The starting design, a 72-residue minibinder, lay with two helices against the strands and loops of its target, an IrrE N-terminal-like domain-containing protein from Fusobacterium.

Target: MKKMTNKRKKEILKLINDLHFEFGTKNPLRLCNGLGIDVVSANIEMKGLYTEVFSSKLIIIQNLLDDFAKLFVVGHELFHALEHDCEQVRFFRECTGFKTNIYEEEANFFATHLLEDCISFHQDEIADLEIAEELGKYLDI

Starting design: MKKFPIKLPFGEPSESTLFSLFEVGSEEIKERNSGPKNKKLAIKNIVKLAEELEKALKNGKTYLEIEFEKDD

The two are predicted to dock like this:
């Protein structure tokens, strides 16, 4: 099983700190607003999707997510928006069968640590079992 | 209200197929709803694409054929 390197973890943590410094928040919805990224809800079973519309970034999230799950999914998709800014890079990954698990692990690491300050307030209220399981991987419990 | 069709034949149904078809369909929507004045319409159509594409794959269909709103 392939794991993130310590170098990569430090790069993602630096990205979080840079975003916090620039925008004054770690709230992924407020970060999206500051970055000009649109977030909309849809009646889908997937938790979220990312795409681009006329040089604007669009995150689509499932409309049945609980409040914390919304923040986590937006954070996850925000990472893809920031790290996969190039259309060719995203297209090549889909066409080449590149391992999506490592990039999904990076996005989950990002979302977990972006929200680390509010996880302790909401841990009892996390209704989505898949998201709760992902948080357990990175909280060093 | 003017409309345009999109036809997306599926290969084997999967989540990987969903992402690939979503990207293809989104690009066609962006071409048909071109220009910054149509951004809200394009987003509306892209949301509809995501909903209908997922539903078609879930129901075992081998294609998606739907109509979207066209700019004025």
């Amino acid at each position: 099983m392939k794991k993130m390197t310590n170098k990569r973890k430090k790069e993602i943590l630096k990205l979080i700190n840079d975003l916090h410094f620039e925008f004054g928040t770690k709230n992924p919805l407020r970060l999206c607003n500051g970055l000009g990224i649109d977030v909309v809800s849809a009646n889908i079973e997937m938790k979220g999707l990312y795409t681009e519309v006329f040089s604007s970034k669009l995150i689509i999230i499932q409309n049945l997510l609980d409040d914390f799950a919304k923040l986590f999914v937006v954070g996850h998709e925000l990472f893809h928006a920031l790290e996969h800014d190039c259309e060719q890079v995203r297209f090549f990954r889909e066409c080449t069968g590149f391992k999506t698990n490592i990039y999904e692990e990076e996005a989950n690491f990002f979302a977990t640590h972006l929200l680390e300050d509010c996880i302790s307030f909401h841990q009892d209220e996390i209704a989505d079992l898949e998201i709760a399981e992902e948080l357990g991987k990175y909280l060093d419990i | 209200m003017k409309k345009f069709p999109i036809k997306l034949p599926f290969g084997e149904p999967s989540e990987s197929t969903l992402f690939s078809l979503f990207e293809v369909g989104s690009e066609e929507i962006k071409e048909r709803n071109s220009g910054p004045k149509n951004k809200k319409l394009a987003i509306k159509n892209i949301v509809k694409l995501a909903e209908e594409l997922e539903k078609a794959l879930k129901n075992g269909k081998t294609y998606l054929e739907i109509e979207f709103e066209k700019d004025d």

The binder's first helix set Leu18, Phe19 and Phe22 on a patch formed by the target's Met46, Leu49 and Thr51. Its second helix ran from Lys39, paired with target Asp38, to Lys58, paired with target Glu45. Every structure here, and every gain, loss or tie, is a computational estimate rather than a measurement. Mutations always refer to the binder, and each candidate was made from and compared with the incumbent, the best design so far.

The first candidate combined Phe19Tyr, Ala42Leu and Ile43Lys. Phe19 had rested on the target's Met46 and Leu49, Ala42 on its Phe54, and Ile43 on its Val53 and Leu58. The set was predicted to diminish binding. No reliable pose emerged, perhaps because a hydroxyl and a charge had entered greasy contacts.

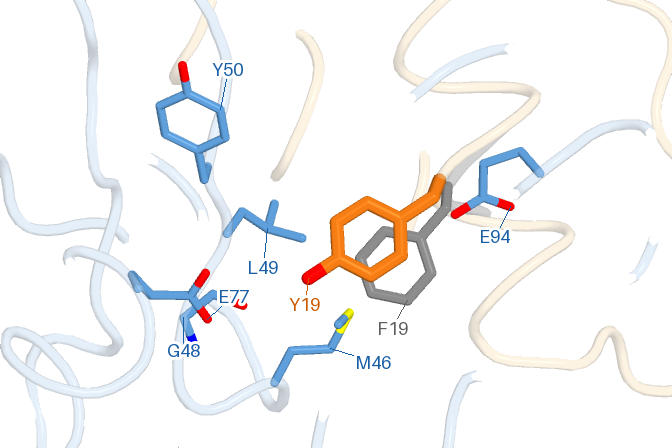
Phe19Tyr overlaid on the incumbent's pose near target Met46, Leu49 and Glu94, with the old side chain gray, the new one orange and target residues blue. In every panel, a dashed line is a polar contact in that particular model; some don't hold up in repeat predictions, and the text doesn't count them.

Pro9Ser changed a strand residue with no lasting target contact, and Ser34Gly a loop residue that grazed target Phe54. Predicted binding was essentially unchanged, and the incumbent stayed. The replacements were just as peripheral.

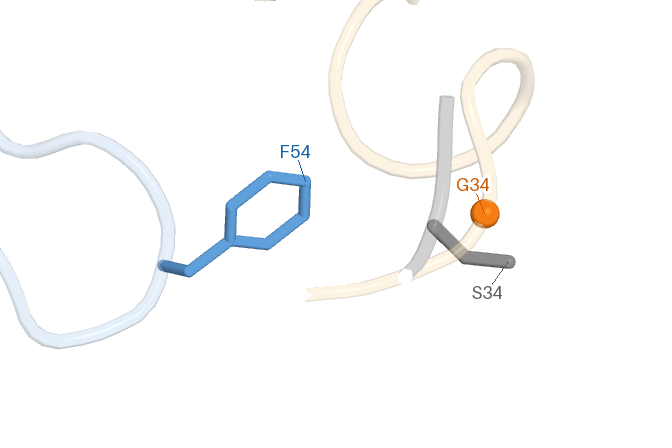
Ser34Gly beside target Phe54.

Next came Glu23Leu, Ala50Thr and Glu54Arg. Glu23 had formed a salt bridge with target Arg90, Ala50 had brushed target Ile44 and Leu49, and Glu54 had hydrogen-bonded to the backbone of target Glu45 and Met46. By the model, this candidate was less likely to bind. Its placement was uncertain, but arginine cannot accept hydrogen bonds as a carboxylate does, which may have mattered.

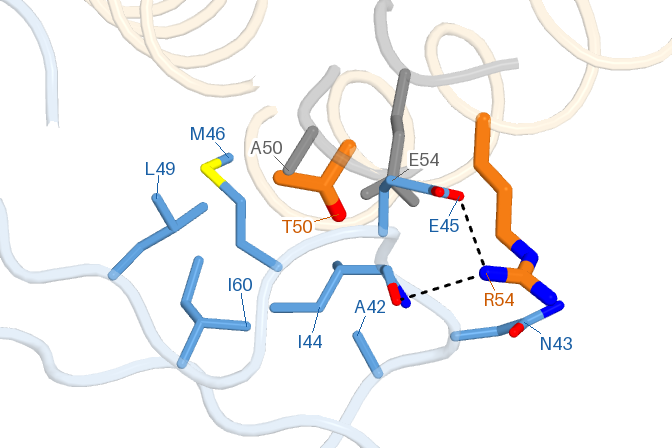
Glu54Arg and Ala50Thr near target Ile44, Glu45, Met46 and Leu49.

Lys30Asp and Glu51Ser replaced residues that hydrogen-bonded to the target's backbone, Lys30 at Glu52 and Glu51 at Asn43. Together they were predicted to diminish binding. The model settled on no pose, and both replacements may have been too short to reach those partners.

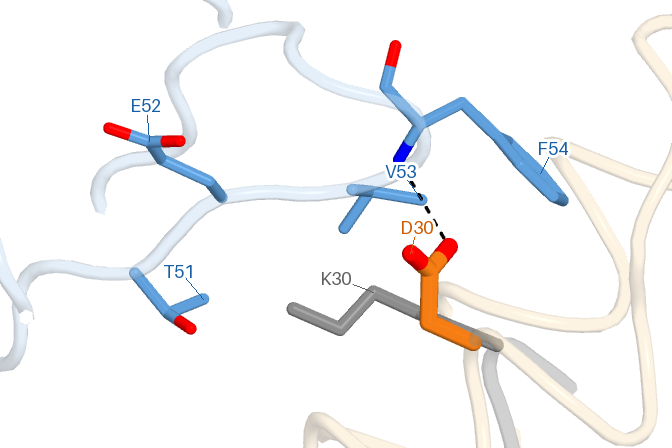
Lys30Asp near target Glu52, Val53 and Phe54.

Phe22Leu altered the ring lying on target Leu49 and Thr51, while Lys39Thr removed the amine that engaged target Asp38 and Ser56. The model judged the pair less likely to bind and could not place it confidently. Leucine covers less surface and threonine cannot form a salt bridge, so either could have contributed.

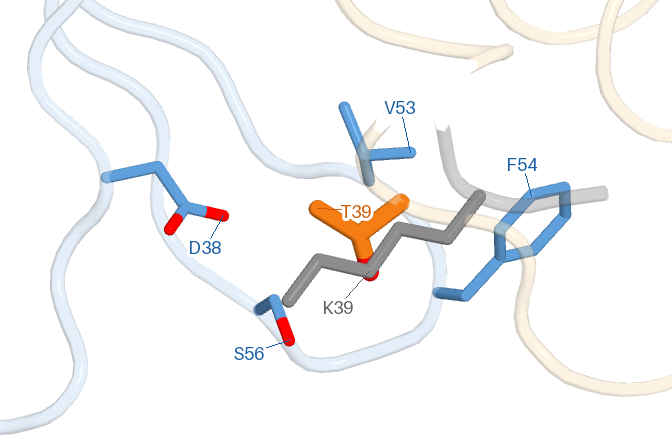
Lys39Thr overlaid on the incumbent's pose near target Asp38 and Ser56.

Glu15Asp, at a position with no stable contact, accompanied Lys30Gln, where lysine had lain along target Glu52, Val53 and Phe54. This pair was predicted to boost binding and became the incumbent. Asp15 skimmed target Met46, while Gln30 hydrogen-bonded to the target's backbone at Phe54 as well as Glu52. An amide both donates and accepts hydrogen bonds, which plausibly suits an exposed strand edge, though neither mutation was tested alone.

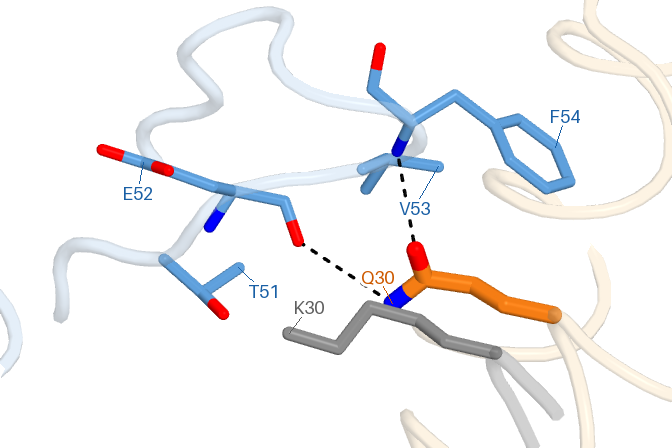
Lys30Gln alongside target Glu52, Val53 and Phe54.

Glu23Ala, Gly35Glu and Glu54Met followed. Glu23 by now only brushed target Thr51, Gly35 grazed target Phe54, and Glu54 held the backbone of target Glu45 and Met46. The prediction was for diminished binding. Glu35 gained packing on target Phe54, and Met54 still lay against its loop but without the hydrogen bonds, suggesting that packing could not replace them.

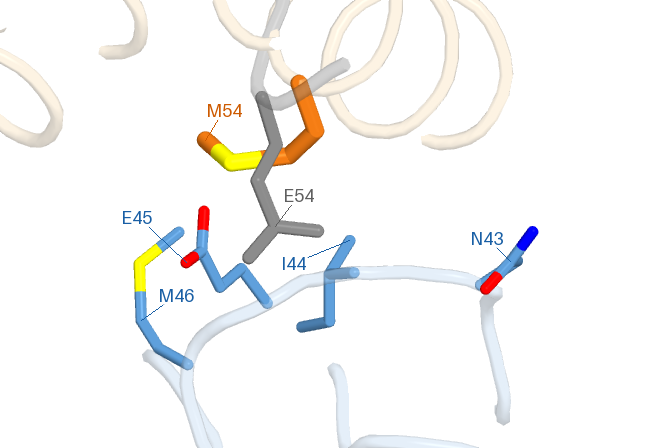
Glu54Met against target Ile44, Glu45 and Met46.

Another candidate carried Gly35Tyr near target Phe54, Val47Ser at the contact with target Ala42, and Glu54Asp at the backbone-binding glutamate. It was far less likely to bind, by the model, and had no dependable pose. Aspartate keeps the charge but may lack the reach, and serine gives up nonpolar surface.

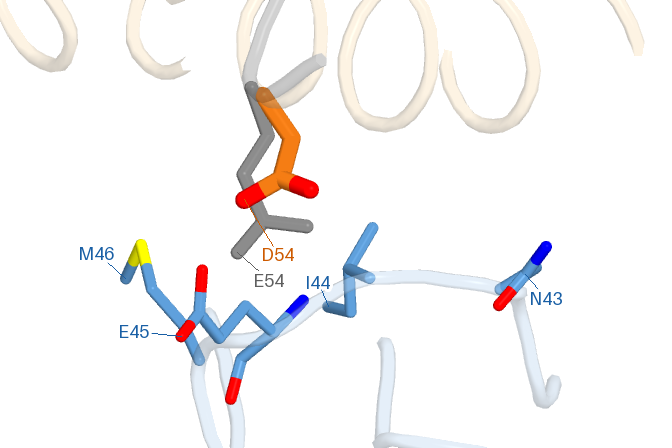
Glu54Asp near target Glu45 and Met46.

Lys39Pro took away the partner of target Asp38 and Ser56, and Glu51Trp replaced the residue packed on target Ala42 and Asn43. Binding was predicted to diminish sharply. With no trustworthy pose, the cause remained open: proline lacks lysine's charge and can disturb a helix, and tryptophan may have been too bulky.

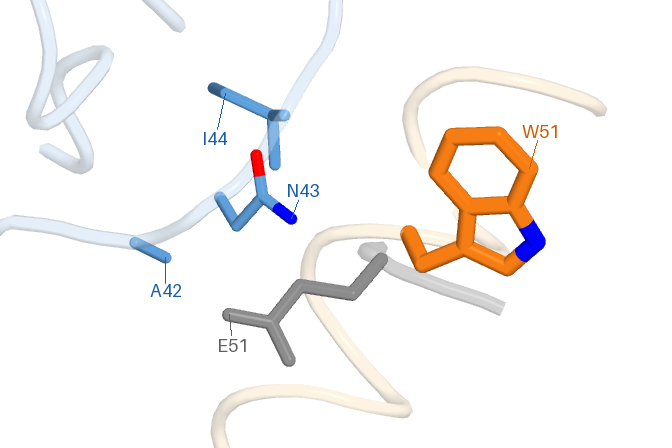
Glu51Trp near target Ala42, Asn43 and Ile44.

Glu23Arg and Glu51Lys reversed two charges, one lightly touching target Thr51, the other hydrogen-bonded to the backbone of target Asn43. The model rated this candidate less likely to bind. Arg23 sat near the like charge of target Arg90, and Lys51 lost the hydrogen bond and most of its packing. Both changes looked unfavorable.

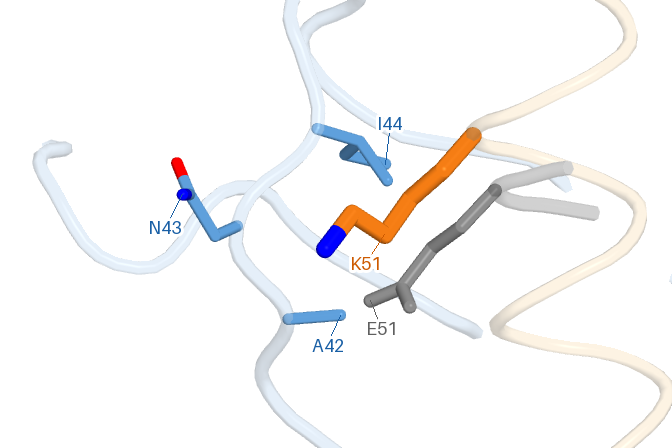
Glu51Lys beside target Ala42, Asn43 and Ile44.

Lys39Leu, Glu51Leu and Glu54Lys together replaced the second helix's links to target Asp38, Asn43 and the Glu45–Met46 backbone. They were predicted to diminish binding greatly, and no clear pose formed. Lysine might seem a good match for target Glu45, but any attraction apparently failed to offset the combined changes.

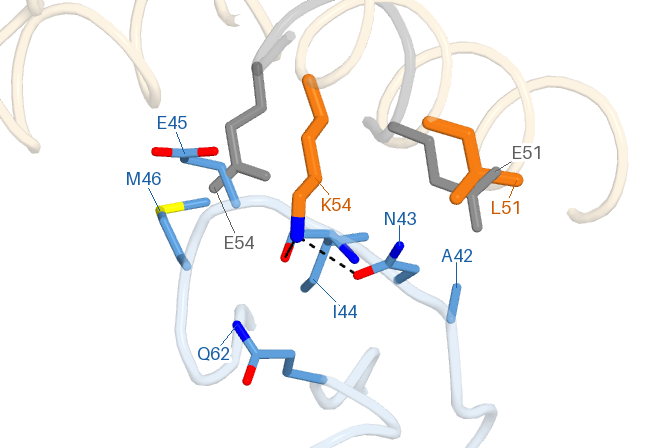
Glu54Lys and Glu51Leu along the target's Ala42 to Met46.

Ser16Arg and Leu18Gln were then joined with Glu51Lys. Ser16 had grazed target Arg93, Leu18 had packed on target Met46, and Glu51 on target Ala42 and Asn43. By the model, the result was much less likely to bind. Its pose was unresolved, but the drop exceeded that of the earlier Glu51Lys candidate, possibly because a nonpolar contact had also turned polar.

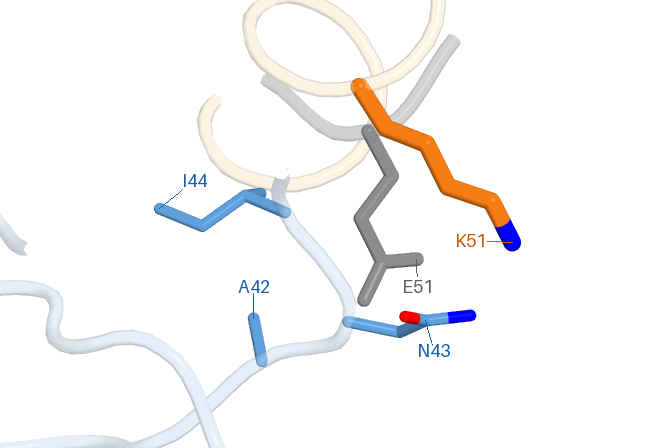
Glu51Lys near target Ala42 and Asn43.

Ser16Lys and Glu23Ile changed residues that just reached target Arg93 and Thr51, respectively. A boost in binding was predicted, and both passed into the incumbent. Lys16 packed on target Gly97, while Ile23 remained marginal. These small contact changes did not clearly explain the gain.

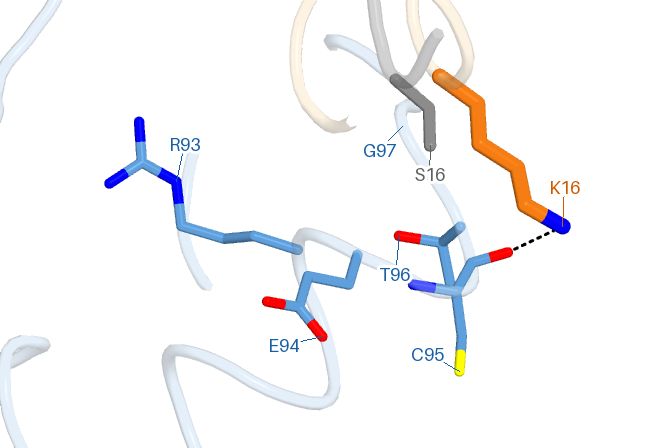
Ser16Lys near the target's Arg93 to Gly97.

Pro9Asn and Glu12Lys, both without steady contacts, came with Ala50Leu, where alanine scarcely met target Ile44. This candidate was more likely to bind, by the model, and took over as incumbent. Asn9 and Lys12 still made no steady contact, but Leu50 nestled among the target's Ile44, Met46, Leu49 and Ile60. Filling that hydrophobic hollow was the likeliest reason, although the mutation was never isolated.

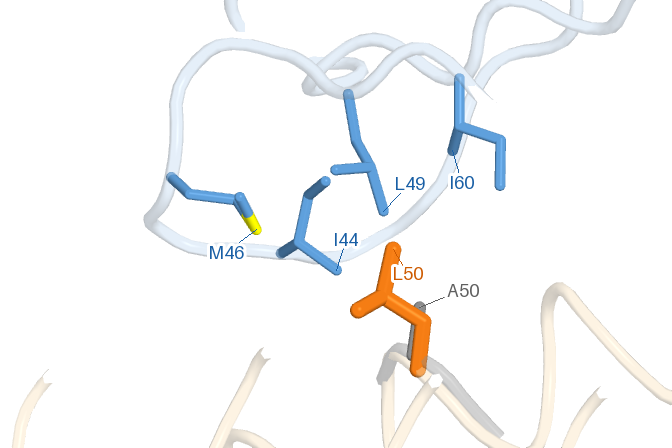
Ala50Leu among target Ile44, Met46, Leu49 and Ile60.

Ser20Thr changed a faint contact with target Glu94, and Phe22Gly removed the ring from target Leu49 and Thr51. The pair was predicted to diminish binding severely. Neither new residue held a contact, and binder Leu50 lost target Met46, suggesting that the ring had also supported neighboring packing.

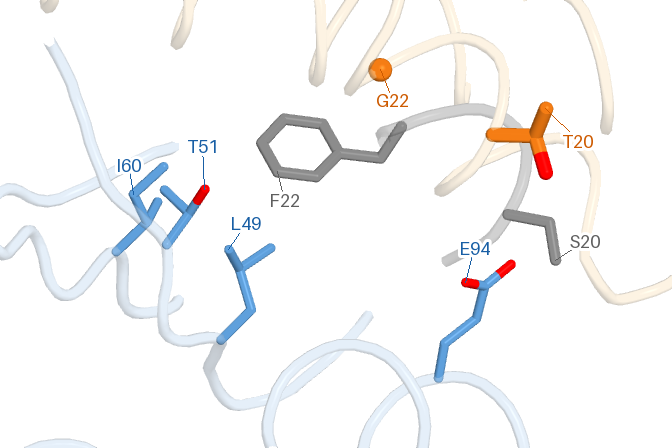
Phe22Gly and Ser20Thr near target Leu49, Thr51, Ile60 and Glu94.

Lys16His, Lys39Tyr and Val47Phe introduced rings. Lys16 no longer had a steady partner, Lys39 engaged target Asp38, Phe54 and Ser56, and Val47 sat on target Ala42. The model found this candidate far less likely to bind and gave no convincing pose. A lost salt bridge and crowding at position 47 were both plausible causes.

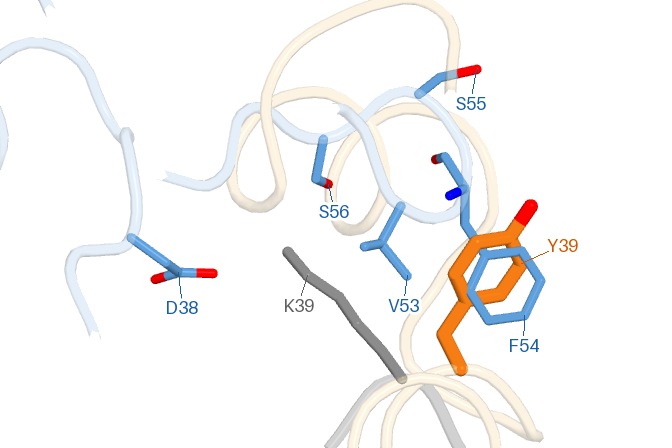
Lys39Tyr overlaid on the incumbent's pose near target Asp38, Phe54 and Ser56.

Lys16Glu reversed a charge with no steady contact, and Ala42Leu enlarged the binder residue resting on target Phe54. Predicted binding diminished. Leu42 reached target Val53 too, but binder Lys39 lost its contacts with target Phe54 and Ser56. The larger side chain may have displaced it, though the charge reversal could also have counted.

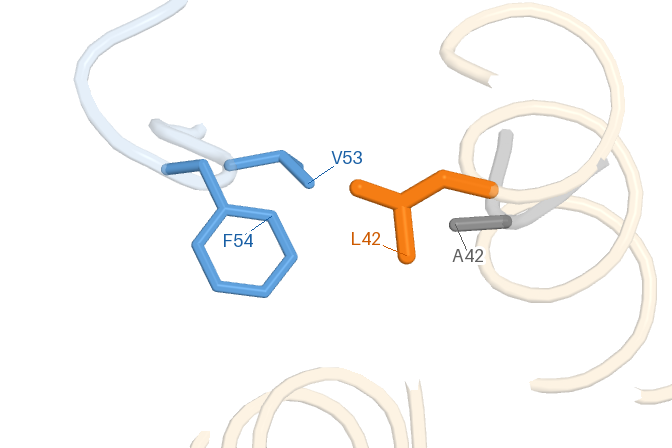
Ala42Leu against target Val53 and Phe54.

Leu18Val, Glu54Tyr and Lys58Asn changed the packing on target Met46, the hydrogen bonds to its loop's backbone, and the salt bridge with target Glu45. This combination was predicted to diminish binding heavily. Val18 lost contact, Tyr54 packed without the backbone bonds, and Asn58 offered only a hydrogen bond to target Glu45. The binder's grip on this loop had probably loosened from several sides.

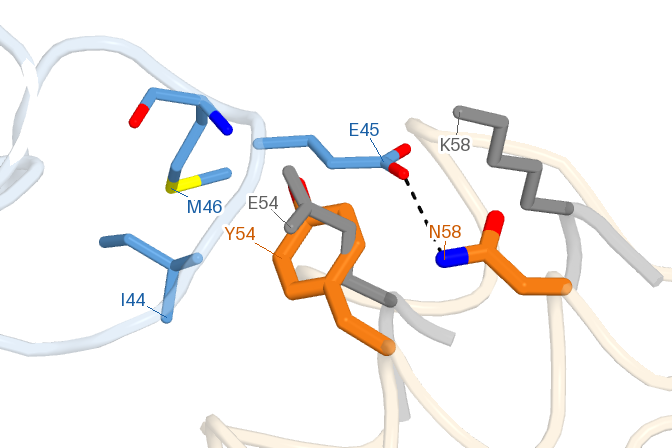
Glu54Tyr and Lys58Asn beside target Ile44, Glu45 and Met46.

The best design overall carried Pro9Asn, Glu12Lys, Glu15Asp, Ser16Lys, Glu23Ile, Lys30Gln and Ala50Leu. By the model, it was far more likely to bind than the start, and its interface was predicted with confidence.

Final design: MKKFPIKLNFGKPSDKTLFSLFIVGSEEIQERNSGPKNKKLAIKNIVKLLEELEKALKNGKTYLEIEFEKDD

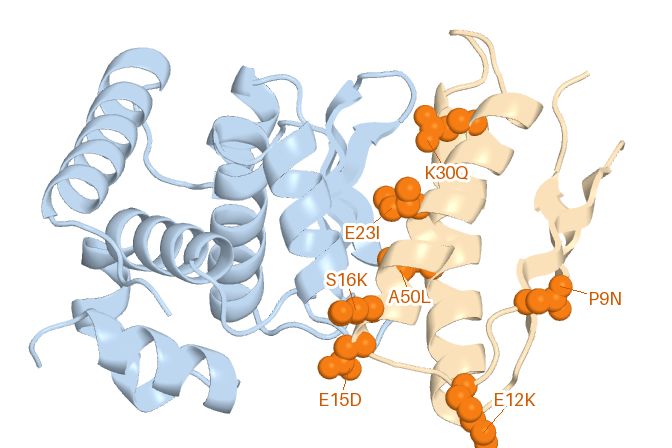
The final complex, with the target pale blue, the binder pale orange and side chains that differ from the start as orange spheres.

Because mutations always came in groups, the preferences at single positions are inferences. The predictions favor a hydrophobic core in which binder Leu18, Phe19, Phe22 and Leu50 cover the target's Ile44, Met46, Leu49, Thr51 and Ile60. Beside it they favor a small residue at binder position 42 against target Phe54, and branched nonpolar residues at 43, 46 and 47 over target Val53, Leu58 and Ala42.

Around that core, the predictions favor long polar side chains that reach the target's backbone: glutamine at binder position 30 for Phe54, glutamate at 51 for Asn43, and glutamate at 54 for Glu45 and Met46. Lysines at 39 and 58 complement target Asp38 and Glu45. They disfavor shrinking the core residues or making them polar, adding bulk at 42 or 47, placing a positive charge at 23 near target Arg90, and trading backbone hydrogen bonds or salt bridges for packing alone.